Minibinder variants against a bacterial SET domain-containing protein

The target is a bacterial SET domain-containing protein, with this sequence: MFLIPTQLKPSAIHGTGVFAVDPIPAGTVLWEFTEGVDWRIEADDLAAFPEPYQSRLRAWTYLDVDGRYVLCGDTAKFMNHSDHPNCDEPDGQTVANRDIAAGEELTCDYRTFDVESQERGEAFDPASA

Our starting minibinder, the first template, has this sequence: QPEDEKPLTFDSYRRVEVEIELLILTATNDDKKANAAVAQAEDKLDKLFERIKRSDNPKYFSLRAKGVKKHFEEVKEQVKARQ

The two are predicted to dock like this:
Amino acid sequence: MFLIPTQLKPSAIHGTGVFAVDPIPAGTVLWEFTEGVDWRIEADDLAAFPEPYQSRLRAWTYLDVDGRYVLCGDTAKFMNHSDHPNCDEPDGQTVANRDIAAGEELTCDYRTFDVESQERGEAFDPASA
Amino acid sequence: QPEDEKPLTFDSYRRVEVEIELLILTATNDDKKANAAVAQAEDKLDKLFERIKRSDNPKYFSLRAKGVKKHFEEVKEQVKARQ
Repeated sequence: MFLIPTQLKPSAIHGTGVFAVDPIPAGTVLWEFTEGVDWRIEADDLAAFPEPYQSRLRAWTYLDVDGRYVLCGDTAKFMNHSDHPNCDEPDGQTVANRDIAAGEELTCDYRTFDVESQERGEAFDPASA
Repeated sequence: QPEDEKPLTFDSYRRVEVEIELLILTATNDDKKANAAVAQAEDKLDKLFERIKRSDNPKYFSLRAKGVKKHFEEVKEQVKARQ
């Protein structure tokens, strides 16, 4: 879940975006996988859902490098993609890669953490519905 | 007919989920509105879980809603600690 205050606002990039409330220094860990809020779903458990629920669950998750489907339990699912992001995604975290001003949109490169976006060579937005 | 008594759809679940998340953000970000936002979010969560029990797939909707509920409970405790 987010470890710092965020806001949801209309995005200049696409739809709804996640925005900084306060200034965020470079190197701040601003999101981390939190057990009980965020969920890792094994591929076999996801495949056991009947349709249309299985397809909907795929649309709301991303596929991690260990082959598990990650379901964010907070507003992190609304973070937009950028080819020039202000956040990096090391190992189950989101980290500011530069100083981020108050009111600035938080962005990441989906291709650095979502295996489906890596395989397609383009950003896959599971929250686009 | 009251909306809370209708079967959950993907769209009605998403709408209620977003309403709850916006109240949780209000509780986090606005000390003056925090107690009211917690009370409203709790009421909406309680009603949502009752609708989930009656839904066509309680396993799916419960899986999506559990994280939202846990996040709410953490924010509720943070609001209490700020008093």

All the structures and binding outcomes here are computed predictions, and none has been measured.

1. We begin with N57->L, which is expected to reduce affinity sharply. In the template, N57 sits in a binder loop and rests against the target's Y53. The variant cannot be placed on the target with confidence, so we have no new contacts to read. Leucine is close to asparagine in size, which suggests that the loop depends on asparagine's polarity or backbone preferences. We keep N57.

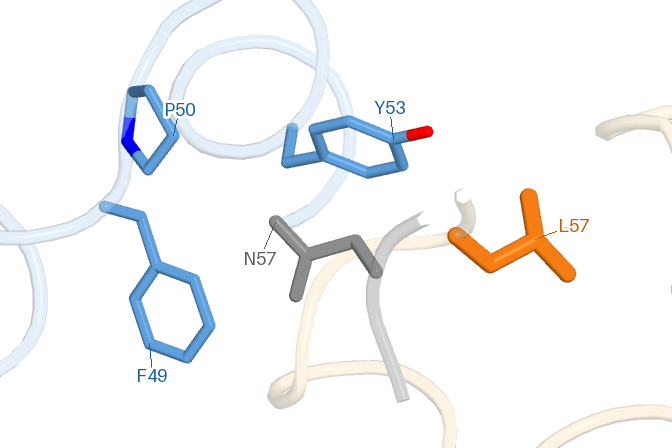
N57->L is overlaid on the template's pose, with the old side chain in gray, the new one in orange, and target residues F49, P50 and Y53 in blue. In every panel, a dashed line is a polar contact in that particular model; the text follows the consensus of the predictions, so the two can differ.

2. Next comes R14->L + L63->F, a variant expected to be a much weaker binder. In the template, R14 on helix 1 lies against the target's W60, while L63 on helix 3 fits among the target's hydrophobic I41, F49 and L57. No reliable bound arrangement emerges for the variant. Phenylalanine may be too bulky for that patch, but either mutation could be responsible, and neither is carried forward.

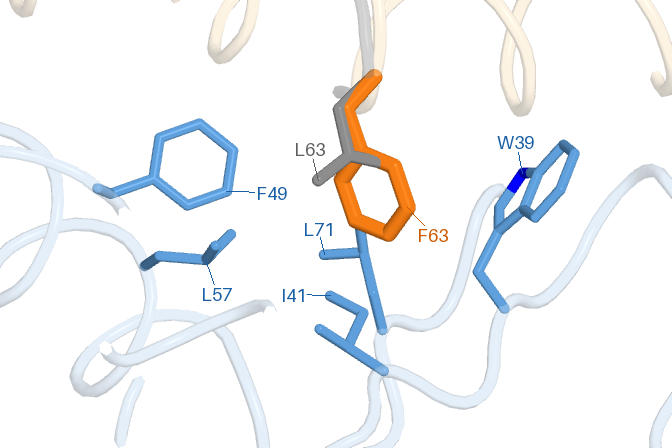
L63->F is superimposed on the template's pose, among target residues W39, I41, F49, L57 and L71.

3. The pair V18->L + F61->W is expected to reduce affinity. The binder's V18, on helix 1, touches the target's F78, and its F61, on helix 3, touches the target's Y53. Both mutations enlarge a hydrophobic side chain beside an aromatic partner. The variant's placement is uncertain, and we cannot separate the two effects, so the template stays as it is.

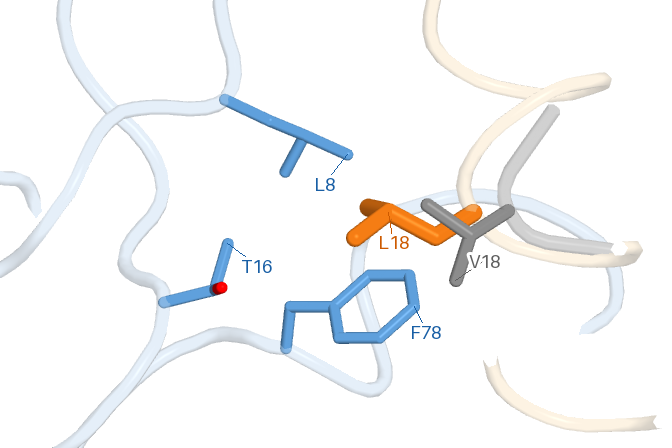
V18->L is shown with target residues L8, T16 and F78.

4. With G67->L, we expect a far weaker binder. G67, on binder helix 3, only grazes the target's G36, V37, W39 and G73, and the leucine variant has no dependable pose. Because glycine lacks a side chain, it probably lets the helix approach this surface more closely than leucine would. A residue can matter for the room it leaves, and we keep G67.

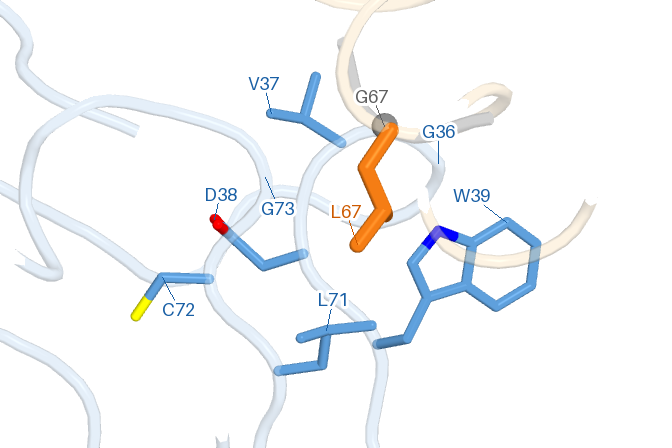
G67->L is laid onto the template's pose, near target residues including G36, V37, W39 and G73.

5. The mutation N57->Q is expected to reduce affinity. In the binder's loop, glutamine keeps the contact with the target's Y53 and also reaches the target's P50, so the contacts do not explain the loss. Since glutamine retains the amide, polarity alone seems insufficient. Together with the leucine variant, this suggests that asparagine's particular geometry suits the loop, and N57 stays.

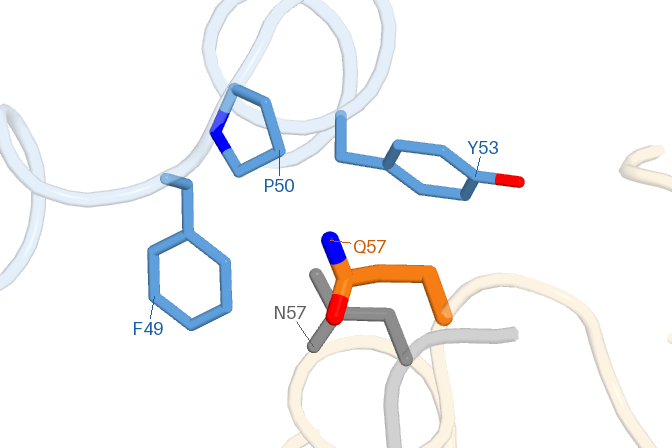
N57->Q appears beside target residues F49, P50 and Y53.

6. Now take Y60->I + E74->L, which is expected to reduce affinity greatly. Both positions are on binder helix 3, where Y60 lies across the target's F49, Y53, R56 and L57, and E74 meets the target's M1. The variant gives no trustworthy complex. A shorter, branched isoleucine would plausibly cover less of that surface than the tyrosine ring, although neither mutation is tested alone. We carry neither forward.

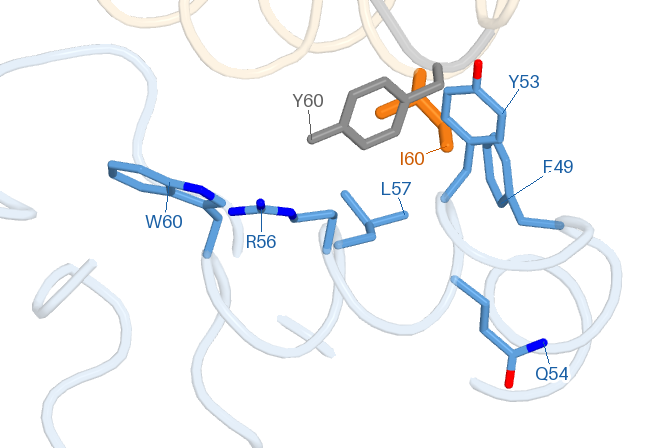
Y60->I is overlaid on the template's pose, with target residues including F49, Y53, R56 and L57.

7. The variant V18->Y is expected to be a much stronger binder. At this position on binder helix 1, valine touches only the target's F78, whereas tyrosine keeps that contact and extends to the target's L8. Farther along the helix, the binder's N29 gains a hydrogen bond to the target's Q7. The ring probably fills hydrophobic space that valine leaves open. Leucine appeared here only alongside another mutation, so we cannot say whether a ring is required. This variant becomes the template.

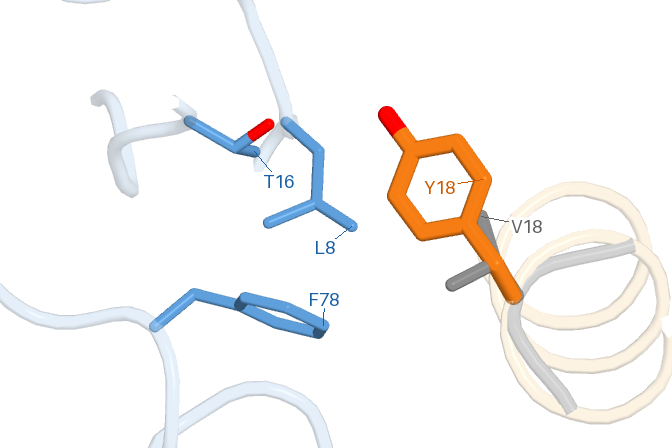
V18->Y is shown with target residues L8, T16 and F78.

8. On that template, F10->L is expected to enhance affinity. Near the start of binder helix 1, leucine meets the same target residues as phenylalanine: P52, Y53 and R56. Elsewhere, a backbone hydrogen bond between the binder's V68 and the target's G73 disappears, so the contacts do not account for the gain. Perhaps the smaller side chain simply settles more comfortably against this target helix. L10 joins Y18 in the template.

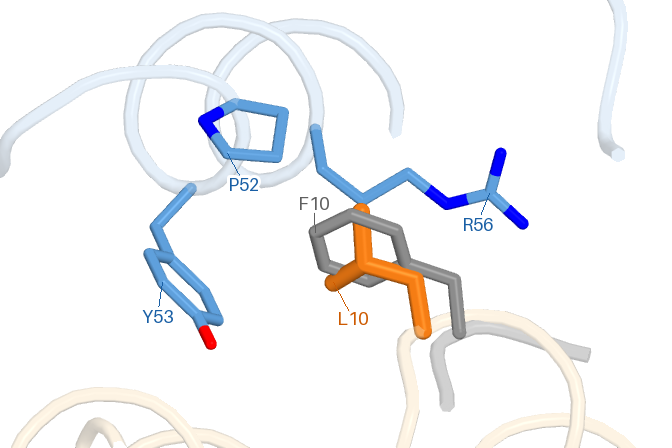
F10->L is seen against target residues P52, Y53 and R56.

9. We turn to R64->Y, which is expected to make a much weaker binder. R64, on binder helix 3, lies against the target's W60 and L71, with its positive charge near that of the target's K77. Tyrosine removes this potential repulsion and still touches L71, but exchanges W60 for the target's L57. Arginine often stacks well on tryptophan, and that contact may be worth more than relief from the nearby charge. We retain R64.

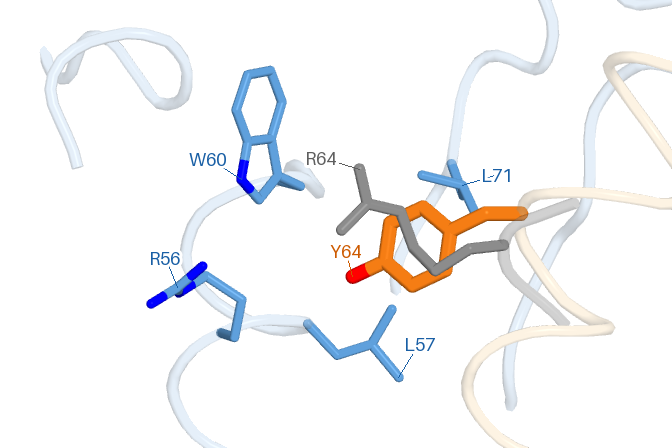
R64->Y is drawn with target residues R56, L57, W60 and L71.

10. For L25->E, we expect a large reduction in affinity. On binder helix 1, L25 covers the target's Q7, L8 and T75. Glutamate still touches Q7 and forms a hydrogen bond to the backbone of L8, but gives up the packing against L8 and T75. The salt bridge from the binder's E17 to the target's K77 is also lost. The likely lesson is that a new hydrogen bond need not repay the cost of putting a charge on a partly hydrophobic surface. L25 stays.

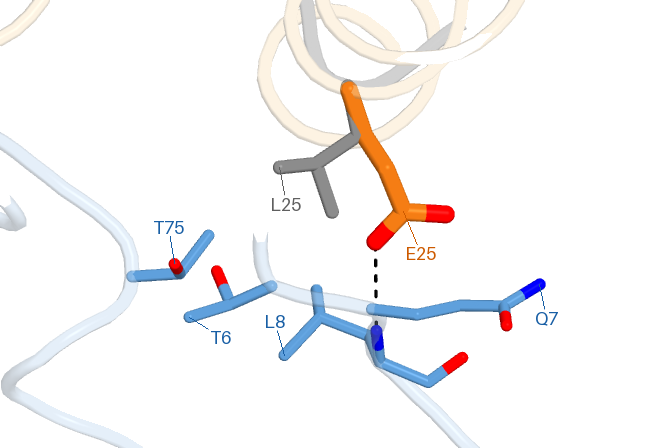
L25->E appears with target residues T6, Q7, L8 and T75.

11. The mutation K59->F is expected to reduce affinity substantially. K59, on binder helix 3, leans on the target's F49, presumably through the hydrocarbon part of its side chain. Phenylalanine could in principle pair with that ring, but the variant has no well-defined pose, so its contacts cannot tell us the cause. Lysine's flexibility or its charge may be what matters, and we keep it.

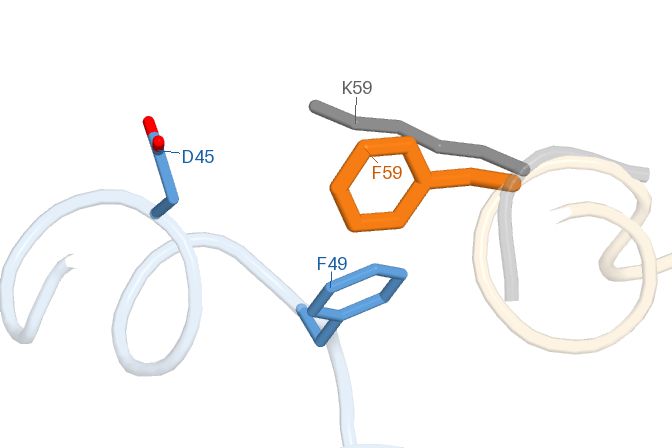
K59->F is superimposed on the template's pose, beside target residues D45 and F49.

12. The combination R14->D + E21->H is expected to give a stronger binder. Both mutations are on binder helix 1. Like arginine, D14 touches the target's W60, but it adds a hydrogen bond to that residue and a salt bridge to the target's R56. R56 also gains a salt bridge with the binder's D11 and a hydrogen bond with the backbone of the binder's L10. Meanwhile, H21 gives up glutamate's salt bridge to the target's K77, keeps the contact with the target's T75 and adds the neighboring D74. Replacing a positive charge with a negative one near R56 is an appealing explanation, but no variant isolates either mutation. Both enter the template.

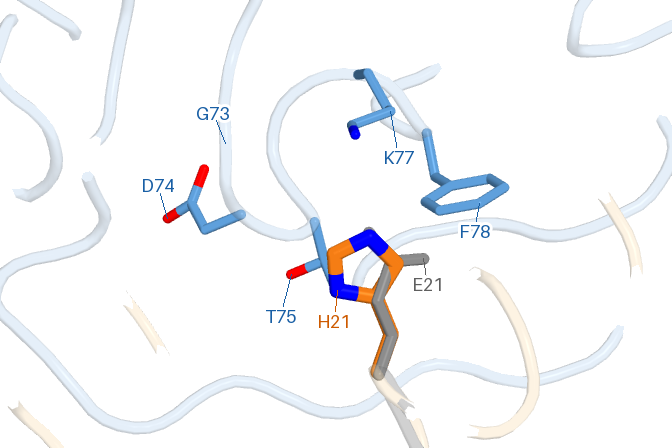
E21->H is shown among target residues G73, D74, T75, K77 and F78.

13. With L63->I, affinity is expected to stay about the same. Leucine on binder helix 3 reaches the target's I41, F49 and L57, while isoleucine retains only F49. The narrower contact brings no evident penalty, which suggests that this site tolerates another aliphatic side chain of the same size. With nothing gained, the template keeps L63.

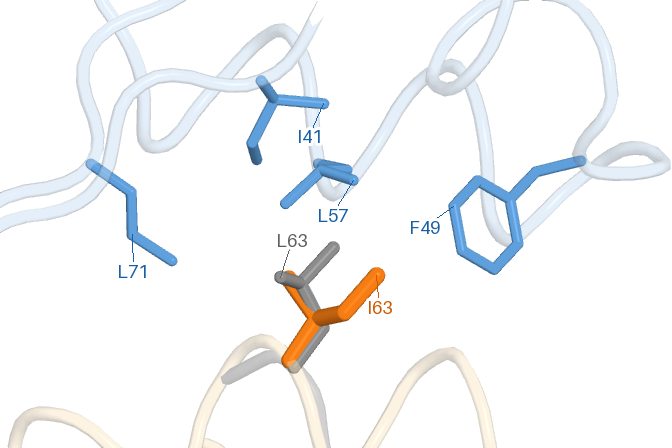
L63->I is drawn with target residues I41, F49, L57 and L71.

14. The variant D11->Q is expected to bind about as well as the template. On binder helix 1, D11 forms a salt bridge with the target's R56, which glutamine merely brushes. The hydrogen bond between the binder's D14 and the target's W60 goes too. These interactions appear dispensable, perhaps because D14 still offers R56 a negative partner. We stay with D11.

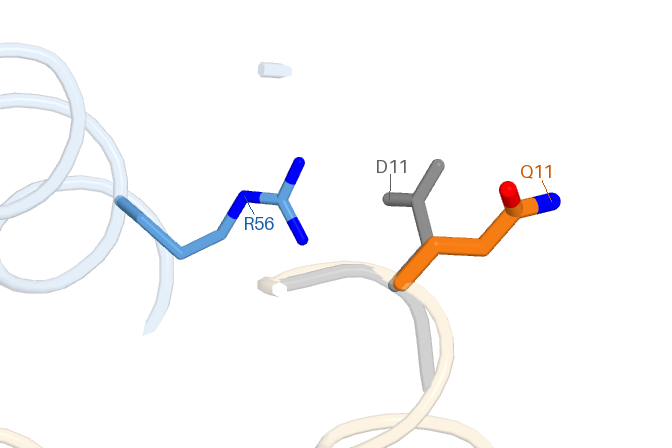
D11->Q is seen beside target residue R56.

15. Next, K66->V is expected to leave affinity essentially unchanged. From binder helix 3, both lysine and valine rest against the target's W39. This contact probably needs only some hydrocarbon surface, with little contribution from the charge. The template retains K66.

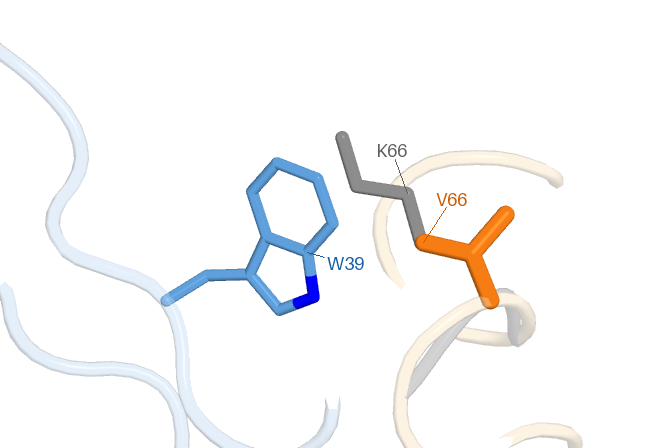
K66->V appears next to target residue W39.

16. For A39->E, we expect a binder of much the same strength. This position lies on binder helix 2, where neither alanine nor glutamate makes a lasting contact with the target. That probably explains why the added charge matters so little, and we leave A39 in place.

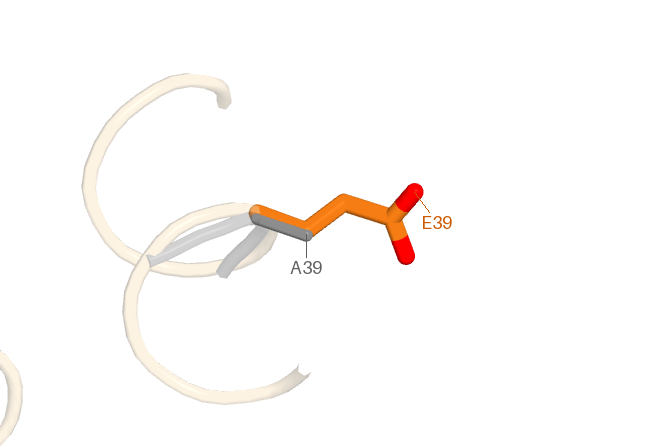
A39->E is shown with no target residue close enough to be drawn.

The best design overall is therefore variant 12, which carries F10->L + R14->D + V18->Y + E21->H relative to the start. It is expected to be a much stronger binder than the starting design, and its interface is predicted with confidence.

Here is its sequence: QPEDEKPLTLDSYDRVEYEIHLLILTATNDDKKANAAVAQAEDKLDKLFERIKRSDNPKYFSLRAKGVKKHFEEVKEQVKARQ

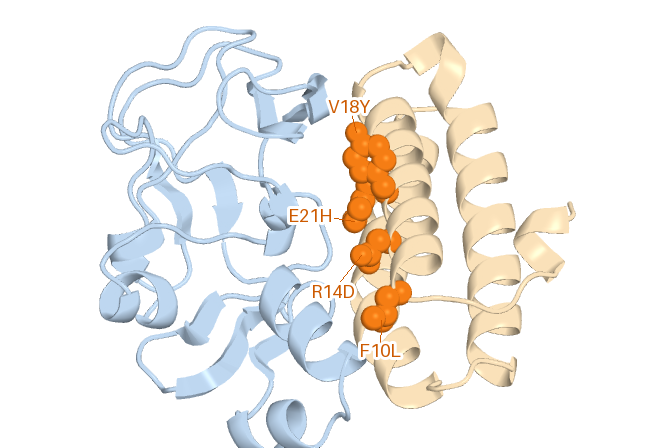
The whole final complex shows the target in pale blue and the binder in pale orange, with the side chains that differ from the start as orange spheres.

So what does this target want from a binder? The predictions favor an interface carried by helices 1 and 3. On binder helix 1, they favor tyrosine at 18 to span the target's L8 and F78, leucines at 22 and 25 beside the same L8, and leucine over phenylalanine at 10. They also favor aspartate at 14, facing the target's R56 and W60, in combination with histidine at 21. The binder's E17 and N29 supply further polar links, to the target's K77 and T6 backbone respectively.

On binder helix 3, the predictions favor lysine at 59, leucine or isoleucine at 63, arginine at 64 against the target's W60, and glycine at 67, with asparagine at 57 in the preceding loop. The broad contact of the binder's Y60 also looks worth preserving, although it is changed only in a pair. Binder positions 11, 39 and 66 tolerate the mutations tried. The predictions argue against bulk at 67, a negative charge at 25, the aromatic replacements at 59 and 64, and leucine or glutamine at 57.